Swaps in a nanobody designed against S-adenosylmethionine decarboxylase proenzyme

The target, S-adenosylmethionine decarboxylase proenzyme from Bacillales: MDLKNLALGRHVLIEYYGCTTEIIENNGLIEQYMREAADHAGARVVESVFHHFNPYGVSGAVIIAESHLTIHTWPEYDFASVDVYTCGDEVDPSKAADYLSVKLQAKKTELMEIPRGIAGKIKQFANQRDNKKPEKIEMEKSEG

The starting nanobody, numbered sequentially along its chain: EVQLVESGGGLVQAGGSLRLSCVASGIDVSESQLAWYRQPPGNERDWVATILKEYTAYADSVKGRFTVSRDNAKNTLYLQMNSLEPEDTATYYCWDQENDIWGQGTLVTVSS

All structures and binding effects here are computed rather than measured, and may be mistaken.

Mutant 1. A57L enlarges a CDR2 alanine of the binder that only grazes target V102 and K103. Once A57L is in the sequence, predicted affinity is far lower, and the starting design remains the running best. No reliable complex emerges. A branched hydrocarbon may be a poor neighbor for the charged lysine.

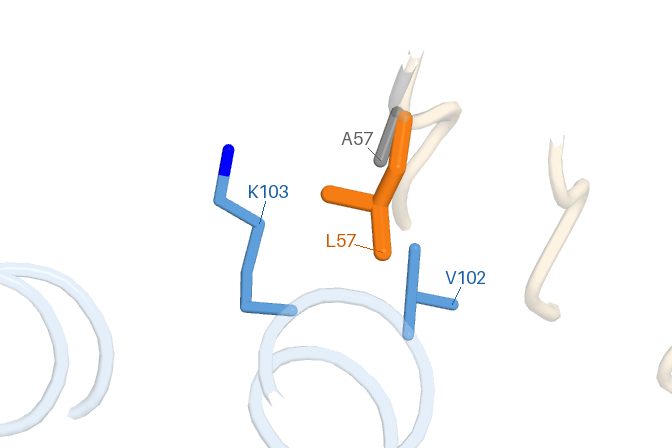
A57L overlaid on the earlier pose near V102 and K103, with the old side chain gray, the new one orange and target residues blue. Here and below, any dashes link polar atoms that lie close in one sampled model; a bond that most other predictions lack is treated as absent in the text.

Mutant 2. Q33R+L52G+T56N alters three binder residues. In CDR1, Q33 hydrogen-bonds to target S101 and the backbone of S101 and A106. In CDR2, L52 rests against target D98 and V102, while T56 brushes V102. This variant is predicted to lose much affinity and is dropped. Its placement is uncertain, and although lost hydrogen bonds or packing could be responsible, no single swap can be blamed.

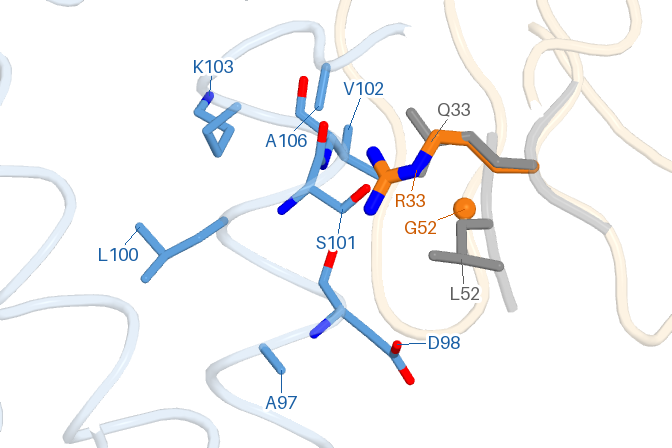
Q33R and L52G overlaid on the earlier pose, near target D98, S101, V102 and A106.

Mutant 3. Y55P replaces a CDR2 tyrosine that lies against target H40, D98, Y99 and V102 and hydrogen-bonds to the backbone of K95. Y55P is probably a much worse binder, by prediction, and is set aside. No dependable pose is found. Proline lacks the broad ring that covers this helical surface and may also distort the loop.

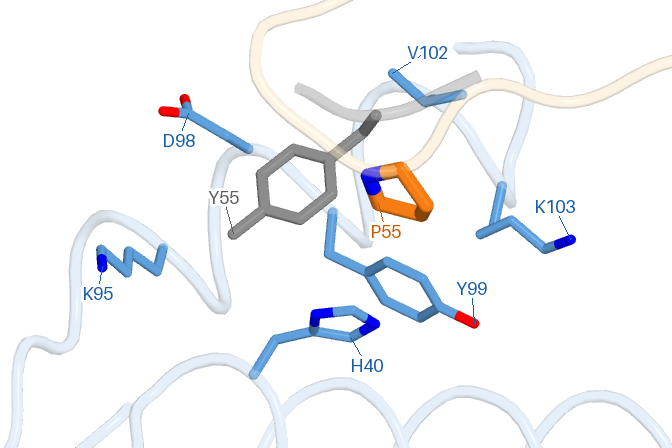
Y55P overlaid on the earlier pose, near target H40, K95, D98, Y99 and V102.

Mutant 4. Y55S trades the same tyrosine, with its ring contacts and hydrogen bond, for a small polar residue. With Y55S, modelled binding suffers, so the tyrosine stays. Serine still touches target Y99 and V102 but loses H40, D98 and the bond to K95. It is probably too short to span the patch.

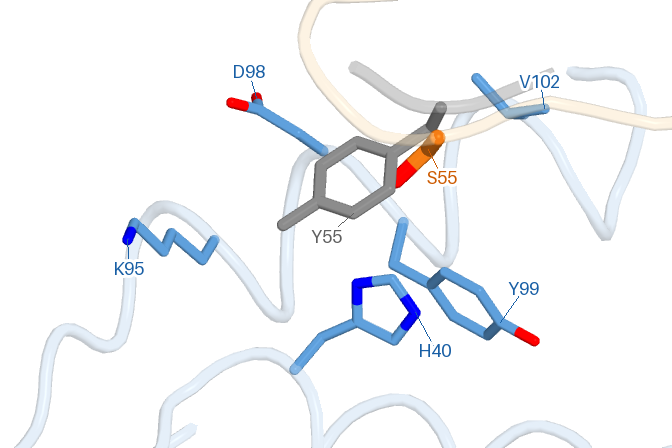
Y55S with target H40, K95, D98, Y99 and V102.

Mutant 5. T50Y puts a large ring in place of a CDR2 threonine that sits against target V102. Once T50Y is present, expected affinity is far lower, and the running best stands. The complex cannot be modelled with confidence. A space that suits threonine may simply be too tight for tyrosine.

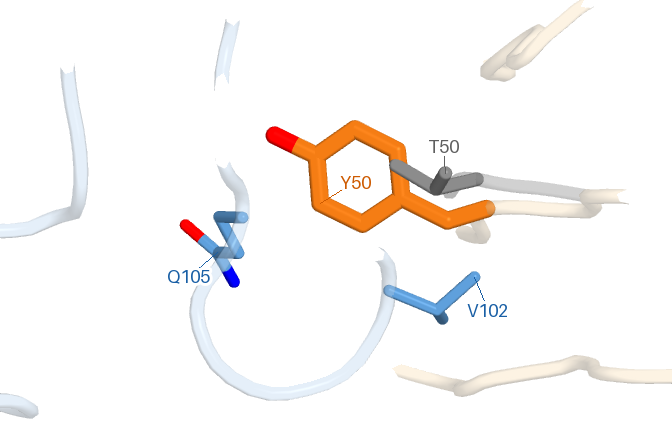
T50Y with target V102 and Q105.

Mutant 6. Y55F+Q97K+D100N removes the hydroxyl from the binder's Y55, which bonds to the target's K95 backbone, and changes two CDR3 residues. Q97 hydrogen-bonds to the backbone of target A106 and touches A106, K107 and K108, whereas D100 makes no lasting contact. This variant gains greatly in predicted affinity and becomes the running best. F55 retains the ring contacts without the hydrogen bond. K97 bonds to target S101 and T109 and lies along K107, K108 and T109, while N100 stays free. The binder's E54 also gains a salt bridge to target K95. The new polar contacts plausibly help, but the three swaps share the credit.

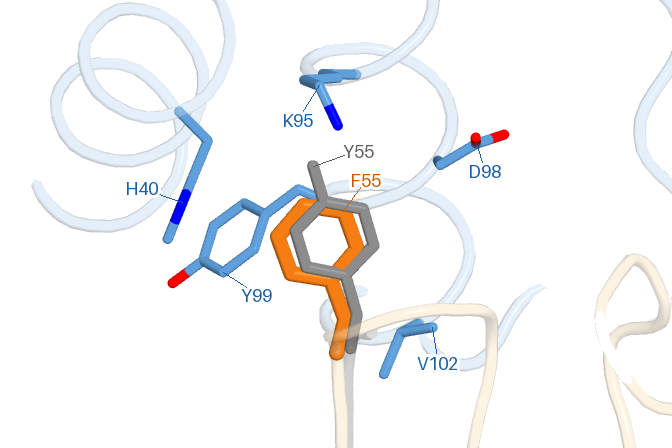
Y55F with target H40, K95, D98, Y99 and V102.

Mutant 7. L52V+F55I+K97W changes both binder residues that cover target D98 and V102, along with the lysine that bonds to S101 and T109. The prediction is a much worse binder, and none of the swaps is kept. No credible pose results. Reduced CDR2 packing and a bulky tryptophan in a polar setting are both possible causes.

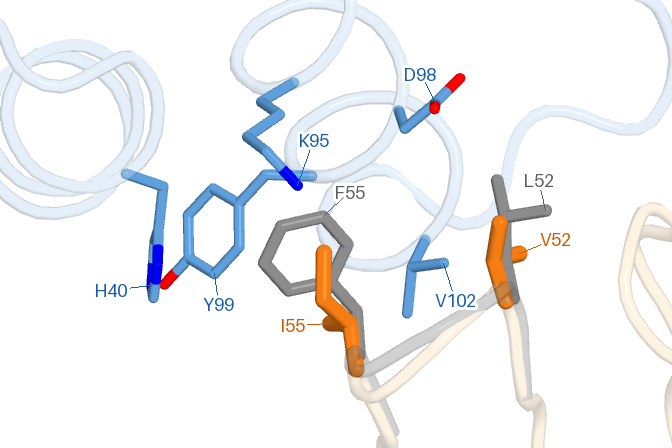
F55I and L52V overlaid on the earlier pose, near target H40, K95, D98, Y99 and V102.

Mutant 8. Q33Y replaces the binder glutamine that touches and hydrogen-bonds to target S101. With Q33Y, computed binding suffers badly, so glutamine is retained. The tyrosine meets target S101 and V102 but makes no hydrogen bond. The binder's K97 also loses its bond to S101 and its contact with K108, bonding to the A106 backbone instead. Ring contact seems a poor substitute for the polar network around S101.

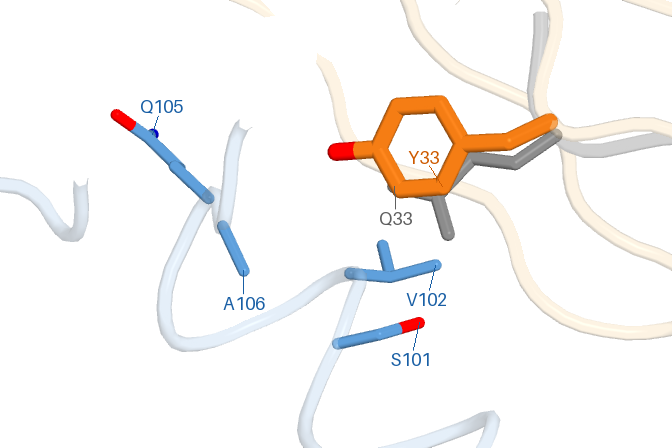
Q33Y with target S101, V102, Q105 and A106.

Mutant 9. L52G, now made alone, removes the binder side chain that rests on target D98 and V102. Once L52G is in place, predicted affinity is far lower, and the running best is unchanged. The pose is again unreliable. Glycine probably leaves a gap over the valine and may loosen CDR2.

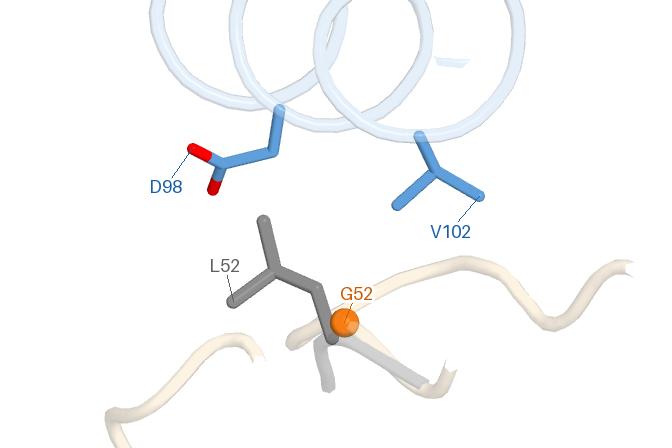
L52G overlaid on the earlier pose, near target D98 and V102.

Mutant 10. W95I shrinks a CDR3 tryptophan that leans on target K107. The W95I variant loses affinity in the prediction and is discarded. Isoleucine has no stable contact with the target, and the binder's K97 loses its hold on target S101, K108 and T109. Position 95 appears to influence how the loop sits, though these losses need not be the cause.

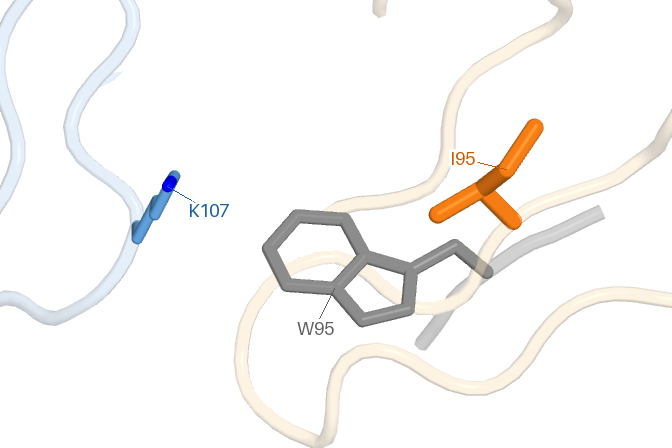
W95I with target K107.

Mutant 11. T50S+F55A+K97R trims two binder residues that contact target V102, one of them the ring that also covers H40, D98 and Y99, and lengthens the lysine bonded to S101 and T109. This is predicted to be a much worse binder and goes no further. Its position on the target is unresolved. Losing the ring is a plausible cause, given Y55S, but the other swaps may contribute.

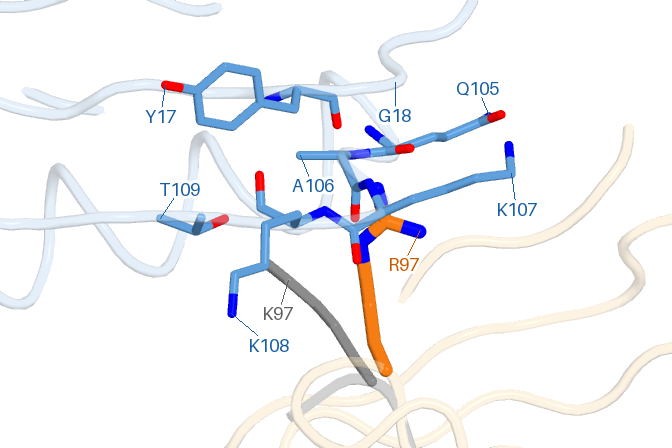
K97R overlaid on the earlier pose, near target A106, K107, K108 and T109.

Mutant 12. L52I keeps the size and hydrophobicity of the binder leucine on target D98 and V102 but moves its branch nearer the backbone. With L52I, modelled binding suffers severely, and leucine stays. No trustworthy complex forms. Together with L52G, this suggests that the site needs leucine's particular shape, and that a matching volume is not enough.

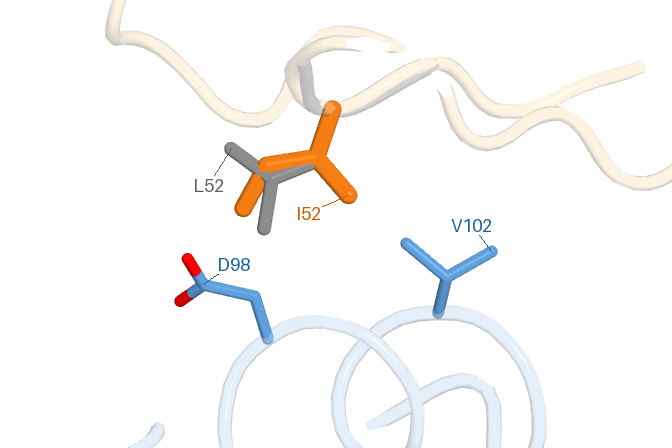
L52I overlaid on the earlier pose, near target D98 and V102.

Mutant 13. A57D places an acid at the binder alanine that, in the running best, only skims target V102. Once A57D is in the sequence, predicted affinity is higher, and this mutant becomes the running best. The aspartate lies against target K103 and forms a salt bridge with it. Since the similarly sized leucine fared badly here, complementary charge is the likely benefit.

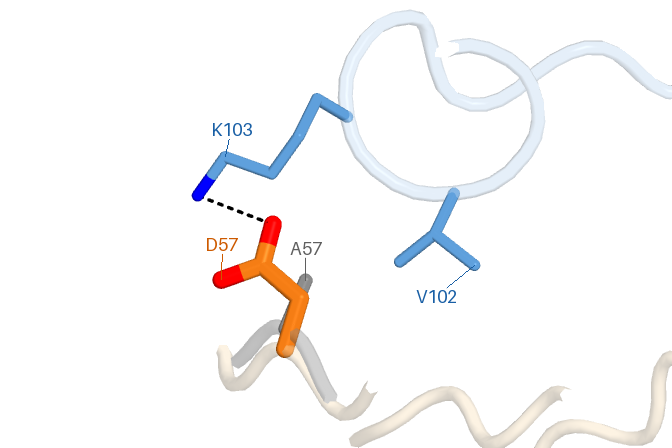
A57D with target V102 and K103.

Mutant 14. K97N shortens and neutralizes the binder lysine that bonds to target S101 and T109 and touches K107 and K108. The K97N variant roughly keeps its predicted affinity, and the running best retains lysine. Asparagine bonds to the backbone of target A106 and K107 and still touches K107. The binder's Q33 gains a bond to the A106 backbone, and its K53 settles against target D98. One set of polar contacts apparently offsets another, so positive charge seems dispensable here.

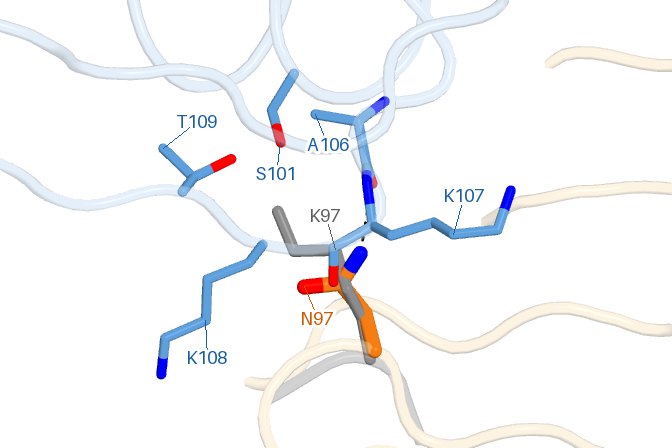
K97N with target S101, A106, K107, K108 and T109.

Mutant 15. W95A reduces the binder tryptophan on target K107 to a methyl group. W95A is predicted to be a better binder and becomes the running best. As with isoleucine, the position loses steady contact, and K97 gives up target S101, K108 and T109. This time, however, the binder's Q33 gains contact with target V102 and a bond to the A106 backbone, while its E98 closes against K108. Alanine may let the loops settle in a way that branched isoleucine does not, although the contacts explain the difference only partly.

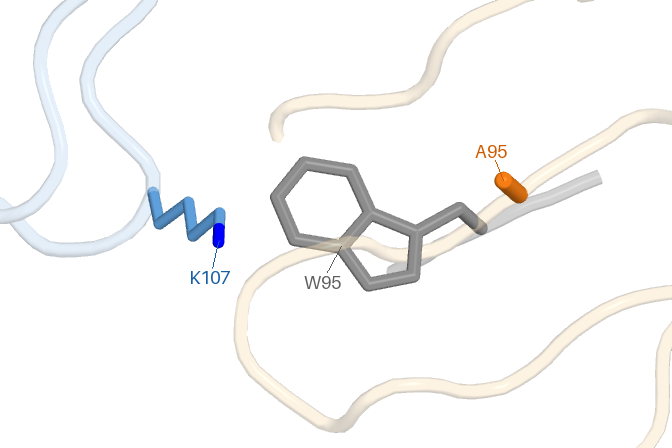
W95A with target K107.

The best design overall carries Y55F+A57D+W95A+Q97K+D100N. It has a confidently modelled interface and is predicted to bind far better than the start.

Its sequence: EVQLVESGGGLVQAGGSLRLSCVASGIDVSESQLAWYRQPPGNERDWVATILKEFTDYADSVKGRFTVSRDNAKNTLYLQMNSLEPEDTATYYCADKENNIWGQGTLVTVSS

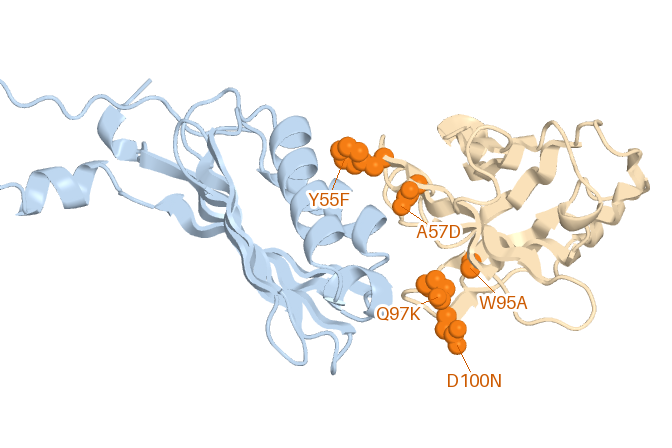
The final complex, with the target pale blue, the binder pale orange and the side chains that differ from the start as orange spheres.

The predictions favor a binder that covers the target's helical patch around D98, Y99 and V102 with closely fitting side chains: threonine at 50, leucine at 52 and an aromatic ring at 55, which reaches H40 and need not carry a hydroxyl. Glutamine at 33 supplies hydrogen bonds to target S101 and the A106 backbone, and framework W47 rests on target Q105.

Opposite charges complete the modelled interface, pairing binder K53 with target D98, and binder E54, D57 and E98 with target K95, K103 and K108, respectively. Of these pairs, only the one made by D57 is tested by a single swap. In CDR3, the predictions prefer alanine at 95 and accepted either lysine or asparagine at 97 while W95 was present. In the final design, K97 lies close to the like charge of target K107. The predictions argue against tyrosine at 33 or 50, glycine or isoleucine at 52, serine or proline at 55, leucine at 57 and isoleucine at 95.